A nanobody against the thiosulfate sulfurtransferase GlpE

A surface made largely of alanine, glycine, proline and other nonpolar residues offers a binder few side chains with which to form hydrogen bonds or salt bridges. That was the problem at this site on the thiosulfate sulfurtransferase GlpE, where the end of a helix, a short strand and several loops came together.

The target: MTQHQPLLTPATDAGDRVAAGAFLVDDRSAGGRASAGAIPGATVTDREDLDAIFGSVAAPAVSLDTPIVVVCGSERGSGPVAEALAARGYTNVSHVEGGFPAWRDAGLPAEPGADAEGEPASSGPHEPVRQRA

The starting nanobody: EVQLVESGGGLVQPGRSLTLSCAASGFTIKIYTSGWYRQAPGKQRELVAAIRGNLIKYADSVKGRFTISRDNAKNSIYLQMNSLRPEDTALYYCAISKNLGLIATDPEDYDYWGQGTQVTVSS

Predicted starting complex, target first:
């Protein structure tokens, strides 16, 4: 069985793929999203728990031809996830050159992080910010 | 403020056609899932059709009769309903999901809803 190599794209190409219906996956930690900024509407995943979103290798929960865009803090974070998805048989996987900073700098949807707002992510009482972002 | 305003509903005879429109304001719909839902009296709300980019999904009961479309320049969503049946009688809702994952089909994944437009198919 031949694996399709994941594609590393500029953020503008990733934005076009998402606008065309690609499944946007953010594999940054909760802390990384809180400090640098979340991508509203992205599906958050953990590289240690891809089955939670994608199902098992034997019983995929996402059609293997689904276009997928992976974003992390950089391509060093998203590359292993993109390769893991390709190894599972996903045929249309891409990830973002320059990661979330490039995504934000391209003007794509992004919330400000705690670093930009000057407020520590862990300060204050426990108000949930978002459960589905 | 985000608003979704449906129009085009009415009373029609079986076998006829209607076009529903949904104008969105305060929010650009281009990259998100847009959906049509319907609710008949005494029934739960059900998906009719959803569109996100090039991806489209229909309920089995409307496949081949209904067509969802989107005009990004007008920030509007449409539902062309052909070969209408009495079973299509319902309040039709336009909805938007801000989820950028898979095309949204669960009503809990939709963030904005219109007030609905009534479609009645009767002799």
């Amino acid at each position: 069985m031949t694996q399709h190599q994941p594609l590393l794209t500029p953020a503008t190409d990733a934005g076009d793929r998402v606008a065309a219906g690609a499944f946007l996956v953010d594999d940054r930690s909760a802390g990384g999203r809180a400090s640098a900024g979340a991508i509203p509407g992205a599906t958050v995943t953990d590289r240690e728990d891809l089955d939670a979103i994608f199902g098992s290798v034997a019983a995929p929960a996402v059609s293997l031809d689904t276009p997928i865009v992976v974003v992390c803090g950089s391509e060093r974070g998203s590359g292993p996830v993109a390769e893991a998805l390709a190894a599972r048989g996903y045929t249309n996987v891409s990830h973002v050159e320059g990661g979330f900073p490039a995504w934000r700098d391209a003007g794509l949807p992004a919330e400000p992080g705690a670093d930009a707002e000057g407020e520590p992510a862990s300060s204050g009482p426990h108000e949930p910010v978002r459960q589905r972002a | 403020e985000v608003q979704l305003v449906e129009s085009g509903g009415g009373l029609v005879q079986p076998g006829r056609s209607l076009t529903l429109s949904c104008a969105a304001s305060g929010f650009t719909i281009k990259i998100y899932t847009s959906g049509w839902y319907r609710q008949a009296p005494g029934k739960q709300r059900e998906l009719v059709a959803a569109i996100r980019g090039n991806l489209i999904k229909y309920a089995d009961s409307v496949k081949g009769r209904f067509t969802i479309s989107r005009d990004n320049a007008k920030n509007s969503i449409y539902l062309q309903m052909n070969s209408l049946r009495p079973e299509d009688t319902a309040l039709y809702y336009c909805a938007i999901s801000k989820n950028l994952g898979l095309i949204a089909t669960d009503p809990e994944d939709y963030d904005y809803w219109g007030q609905g437009t009534q479609v009645t198919v009767s002799s």

Numbering runs sequentially along each chain and follows no antibody scheme. All structures and effects on binding were computed predictions, and none was measured.

In the starting model, the binder's Ile31, in CDR1, rested on target Ala19. From CDR2, Arg52, Asn54 and Leu55 gathered around the helix end and the turn after it, target Val18 to Ala22. In CDR3, Leu100 and Leu102 lay by the strand carrying target Phe23 and Leu24, while Asp109 formed a salt bridge with target Arg132. Each mutant was made from the best design up to that point, called the baseline.

1. Leucine in place of Arg52, in CDR2, gave what was likely a far poorer binder than the starting design. The arginine had lain against target Gly21 and hydrogen-bonded to the backbone of Val18, Gly21 and Ala22. Helix ends tend to expose carbonyl oxygens, and leucine has no side-chain donor to offer them, which may be why the mutant could not be reliably placed on the target.

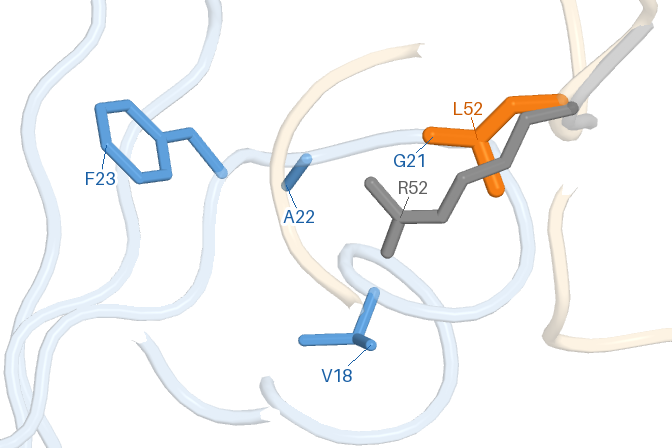
Leucine (orange) in place of Arg52 (gray), laid onto the earlier pose, with target Val18, Gly21, Ala22 and Phe23 in blue. Here and below, any dashes link polar atoms that lie close in one sampled model; the text goes by what most predictions agree on, which may be fewer bonds.

2. With methionine in place of Lys98, in CDR3, predicted binding improved. Both side chains only grazed target Pro40 and Gly41, so the contacts did not explain the gain, although shedding a charge beside a nonpolar loop may have helped. Met98 entered the baseline.

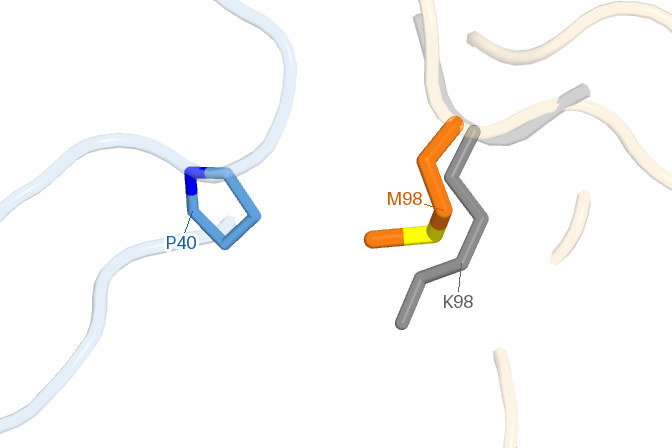
Methionine in place of Lys98, beside target Pro40.

3. Introducing phenylalanine in place of Gly101, in CDR3, was predicted to lower binding sharply. The glycine, between the binder's Leu100 and Leu102, had lightly brushed target Gly21, Phe23 and Gly41. With a ring there, no dependable binding mode emerged, suggesting that the loop had little room at this point.

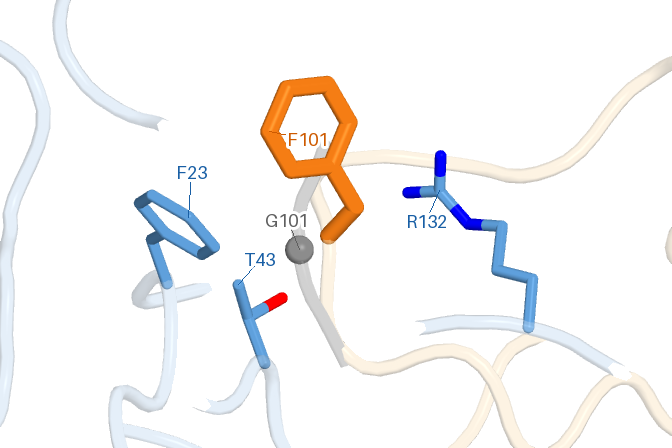
Phenylalanine in place of Gly101, with target Phe23, Thr43 and Arg132.

4. Grafting valine onto the baseline in place of Gly101 greatly loosened its modelled grip. The smaller side chain also left the complex poorly defined. Either valine was still too bulky beside target Phe23, or the loop needed a backbone conformation that glycine adopts most easily.

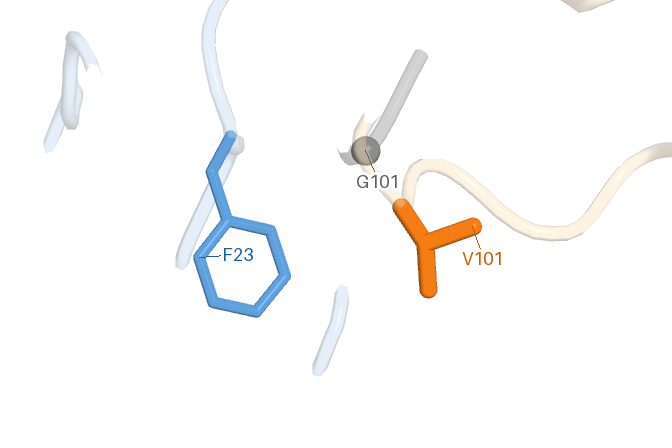
Valine in place of Gly101, beside target Phe23.

5. Phenylalanine in place of both Tyr32, in CDR1, and Arg52 likely made a much poorer binder. Tyr32 had hydrogen-bonded to the backbone of target Pro40, and Arg52 to that of Val18 and Ala22. A phenyl ring can replace neither donor, and the binder's position became uncertain. This mutant alone could not apportion the loss.

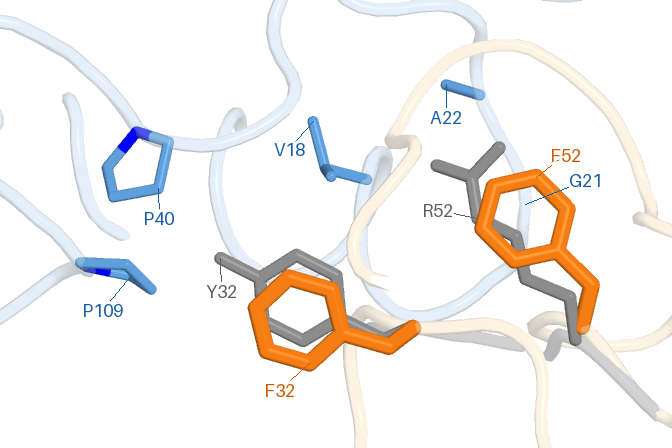
Phenylalanine in place of Tyr32 and Arg52, laid onto the earlier pose, with target Val18, Gly21, Ala22, Pro40 and Pro109.

6. For phenylalanine in place of Leu55, in CDR2, the computed consequence was better binding. Leucine had scarcely reached target Gly21, whereas the ring settled against both Gly21 and Pro67. A flat aromatic face suits the exposed backbone of glycine and the ring of proline, and that added packing probably accounted for the gain. Phe55 was carried forward with Met98.

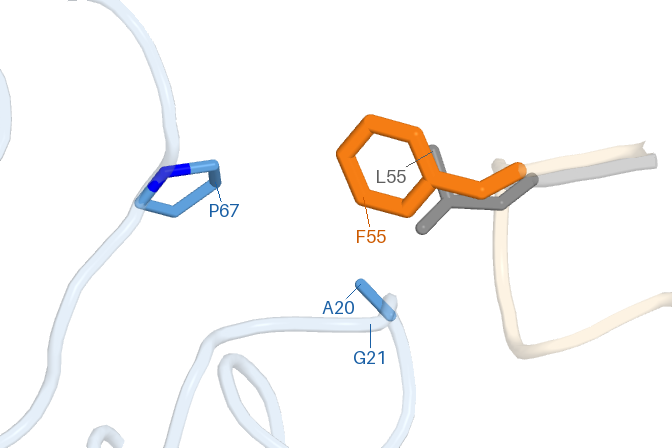
Phenylalanine in place of Leu55, with target Ala20, Gly21 and Pro67.

7. Introducing glycine in place of Asn54, in CDR2, lowered predicted binding steeply. The main-chain hydrogen bond to the backbone of target Ala20 survived, so the contacts offered no explanation. Possibly the asparagine had helped hold the turn in shape and glycine left it too flexible.

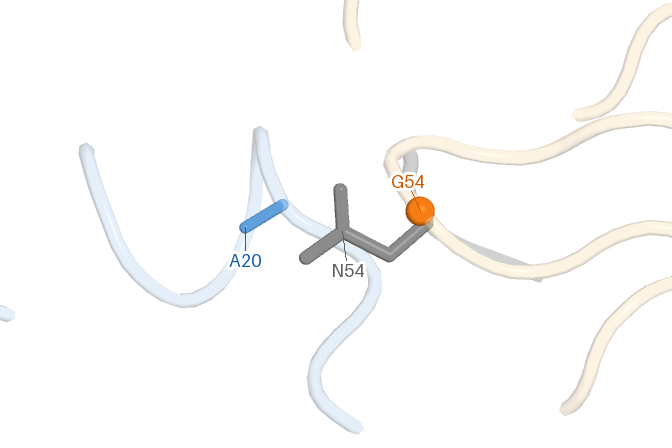
Glycine in place of Asn54, beside target Ala20.

8. Putting histidine in place of Gly53 and asparagine in place of Asp109 greatly weakened the baseline's predicted hold. Gly53, in CDR2, had skimmed target Ala19, Ala20 and Gly21, while Asp109 no longer had a consistent partner in this baseline. The mutant found no convincing placement. Crowding at the helix end was a plausible cause, but the substitutions were not separated.

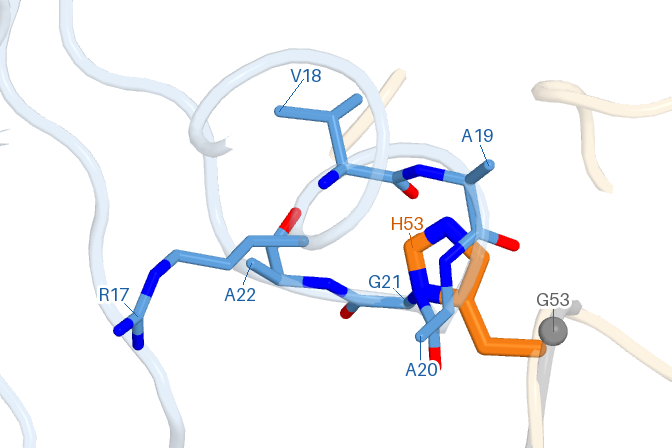
Histidine in place of Gly53, laid onto the earlier pose, with target Arg17 through Ala22.

9. Arginine in place of Tyr32 yielded a binder expected to be far poorer than the baseline. Here the tyrosine had made only glancing contact with target Pro40 and Pro109, yet replacing it left the complex unresolved. Such light contacts hardly accounted for so large a loss.

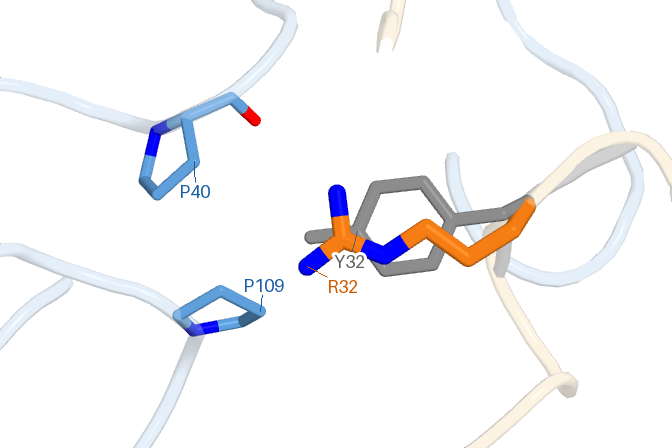
Arginine in place of Tyr32, laid onto the earlier pose, with target Pro40 and Pro109.

10. When arginine in place of Tyr32 was paired with glutamine in place of Leu102, modelled binding worsened greatly. Arg32 gained a hydrogen bond to the backbone of target Pro40. In CDR3, Leu102 had covered target Phe23 and Val62, whereas glutamine kept only Phe23. The new bond was evidently not enough to make the pair favorable.

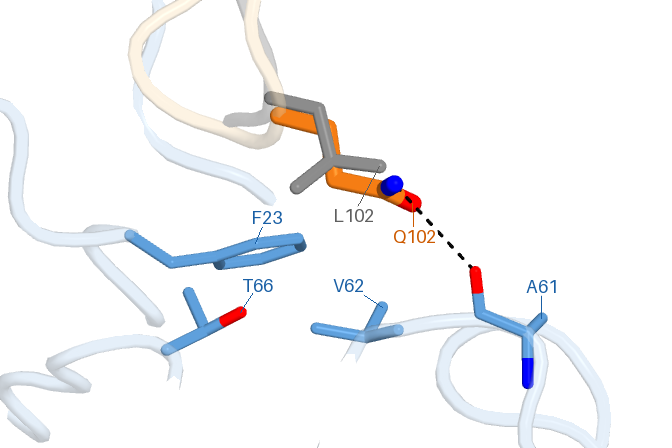
Glutamine in place of Leu102, with target Phe23, Ala61, Val62 and Thr66.

11. Introducing tyrosine in place of Lys57, in CDR2, and glutamine in place of Leu102 reduced predicted binding. Neither residue at position 57 engaged the target consistently, while Gln102 again kept target Phe23 and lost Val62. A polar amide on that hydrophobic patch seemed the likelier cause, though an indirect effect of Tyr57 could not be excluded.

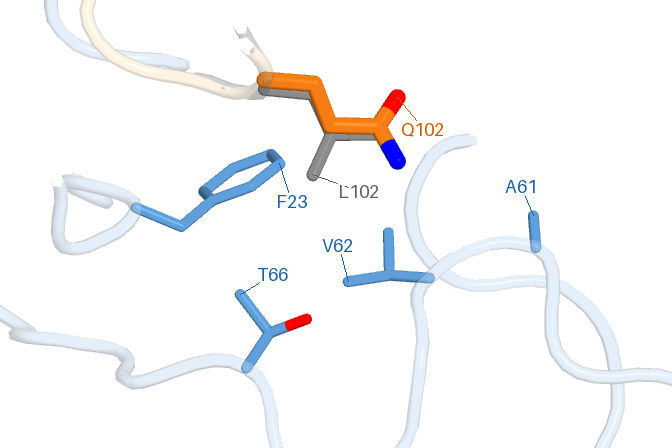
Glutamine in place of Leu102, shown among target Phe23, Ala61, Val62 and Thr66.

12. Grafting proline into CDR3 in place of Leu100 severely loosened the computed grip. Leu100 had pressed against target Leu24 and Gly41 while its main chain hydrogen-bonded to theirs. Proline lacks the amide hydrogen and restricts the backbone, so it probably disturbed both pairing and packing. No trustworthy complex emerged.

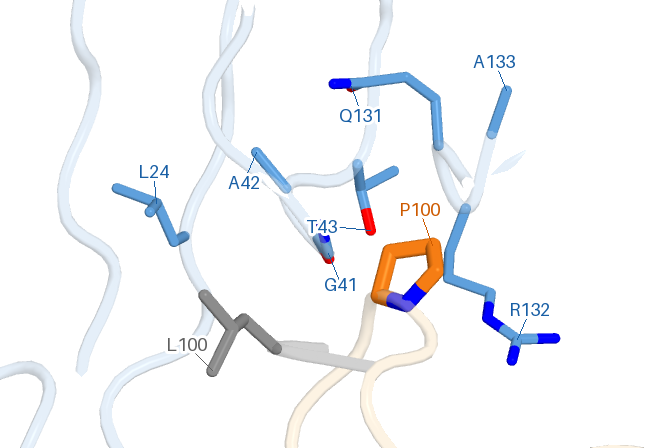
Proline in place of Leu100, laid onto the earlier pose, with target Leu24, Gly41 through Thr43, and Gln131 through Ala133.

13. Aspartate in place of Gly53 made what was likely a much weaker binder, with no settled position on the target. Where glycine had just met target Ala19, Ala20 and Gly21, aspartate would bring bulk and a negative charge near the helix's carbonyls. Lack of space would also fit the earlier histidine mutant.

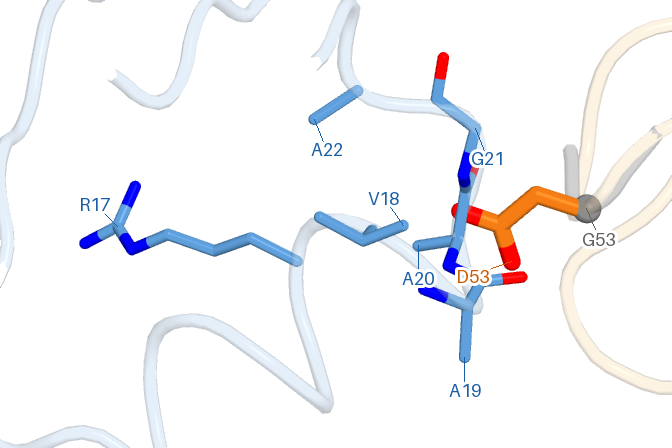
Aspartate in place of Gly53, laid onto the earlier pose, with target Arg17 through Ala22.

14. With tyrosine in place of Arg52, predicted binding fell far below the baseline, and the binding mode became unclear. Tyrosine can donate a hydrogen bond, but a hydroxyl on a rigid ring presumably could not span the backbone of target Val18, Gly21 and Ala22 as the guanidinium group had.

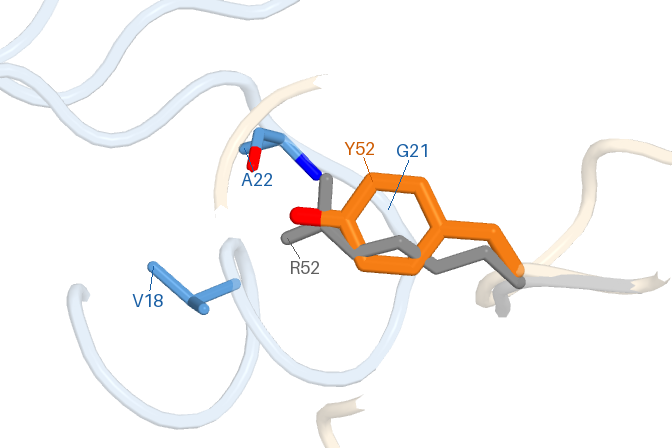
Tyrosine in place of Arg52, laid onto the earlier pose, with target Val18, Gly21 and Ala22.

15. Introducing glutamine in place of Arg52 cut modelled binding drastically. Glutamine is a flexible donor, but it is shorter than arginine and neutral, and the mutant found no secure seat at the target's helix end. Polarity alone appeared insufficient without arginine's reach or charge.

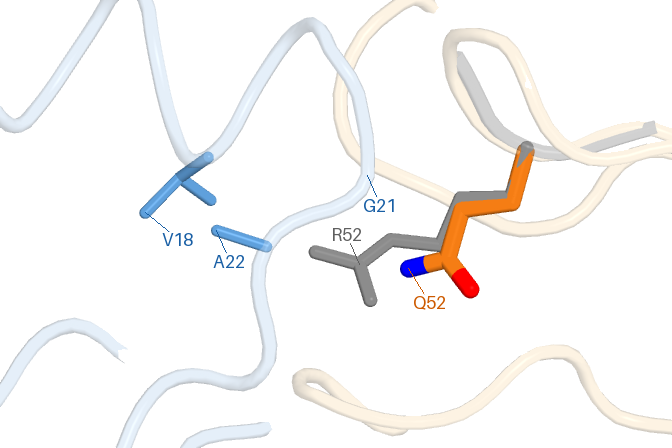
Glutamine in place of Arg52, laid onto the earlier pose, with target Val18, Gly21 and Ala22.

16. Grafting methionine in place of Ile31 and arginine in place of Tyr32 onto the baseline tightened its predicted grip. Isoleucine had contacted target Val18, Ala19 and Pro109; methionine kept Ala19 and Pro109 and exchanged Val18 for Gly15, a turn back along the helix. Arg32 hydrogen-bonded to the backbone of target Pro40, which tyrosine had only brushed. Since Arg32 alone had fared very badly on the same baseline, methionine made the difference in this setting, perhaps because its unbranched chain let CDR1 settle more comfortably. Met31 was never tested with Tyr32. Both substitutions were kept.

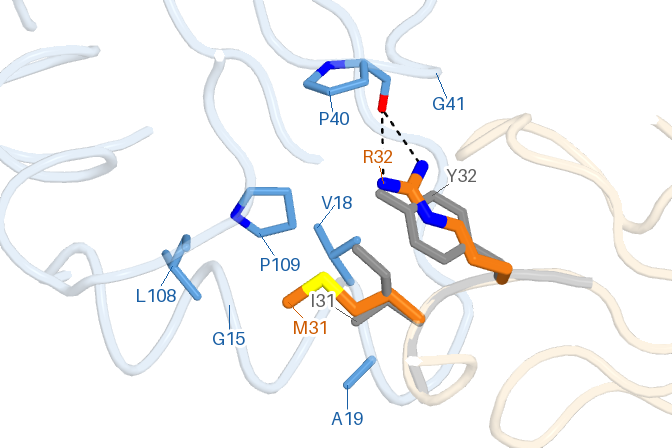
Methionine in place of Ile31 and arginine in place of Tyr32, with target Gly15, Val18, Ala19, Pro40, Gly41, Leu108 and Pro109.

17. Phenylalanine in place of Arg52 likely made a far poorer binder than the new baseline. The ring could not supply arginine's hydrogen bonds to target Val18, Gly21 and Ala22, and no reliable arrangement was found. Previously tried alongside a CDR1 substitution, it was here damaging by itself.

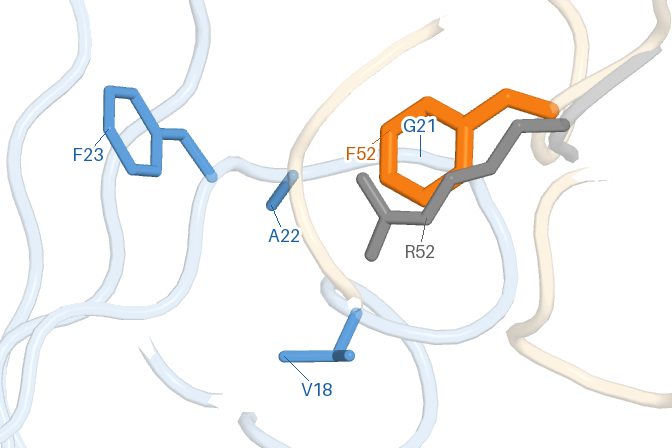
Phenylalanine in place of Arg52, laid onto the earlier pose, with target Val18, Gly21, Ala22 and Phe23.

18. For isoleucine in place of Met31 together with serine in place of Asn54, computed binding was much worse. Met31 had lain on target Gly15, Ala19 and Pro109, and Asn54 had paired with the backbone of Ala20; the mutant could not be positioned with any certainty. It recreated the unfavorable combination of Ile31 and Arg32 and also altered a sensitive turn, so either substitution could have been responsible.

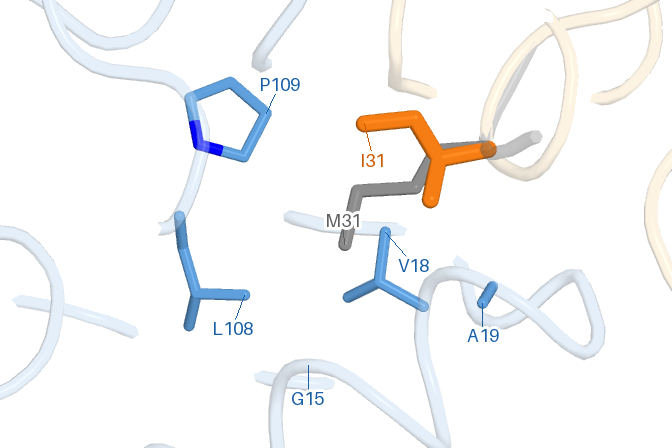
Isoleucine in place of Met31, laid onto the earlier pose, with target Gly15, Val18, Ala19, Leu108 and Pro109.

The best design overall was mutant 16, carrying Met31, Arg32, Phe55 and Met98. It was predicted to bind far better than the starting nanobody, through a confidently modelled interface in which the binder's Lys30 also leaned on target Ala19.

Its sequence: EVQLVESGGGLVQPGRSLTLSCAASGFTIKMRTSGWYRQAPGKQRELVAAIRGNFIKYADSVKGRFTISRDNAKNSIYLQMNSLRPEDTALYYCAISMNLGLIATDPEDYDYWGQGTQVTVSS

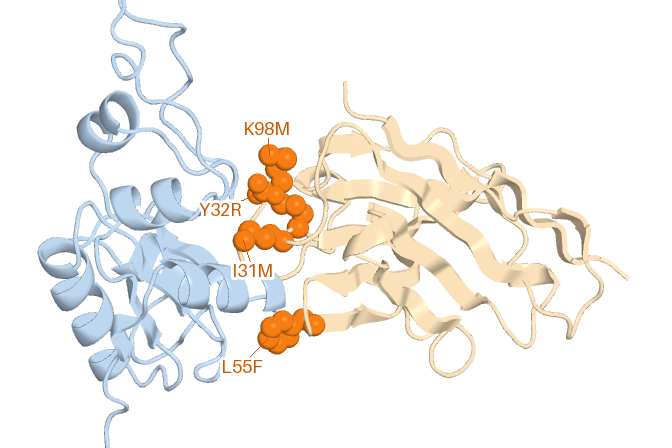
The whole final complex, with the target pale blue, the binder pale orange and the side chains that differ from the start as orange spheres.

Taken together, the predictions favored a binder that hydrogen-bonded to this target's exposed backbone and surrounded those bonds with nonpolar packing. At the helix end they called for arginine at binder position 52, where leucine, phenylalanine, tyrosine and glutamine all fell far short, along with Gly53, Asn54 and an aromatic ring at 55 against target Gly21 and Pro67. Along the strand they favored Leu100, with its main chain free to pair with target Leu24 and Gly41, then glycine at 101 and probably a hydrophobic side chain at 102 for target Phe23 and Val62. Methionine was preferred to lysine at 98, and arginine at 32 was favored only in the company of Met31. The things to avoid, by these predictions, were replacing Arg52 or Asn54, adding side chains at 53 or 101, putting proline at 100, and setting Arg32 beside Ile31.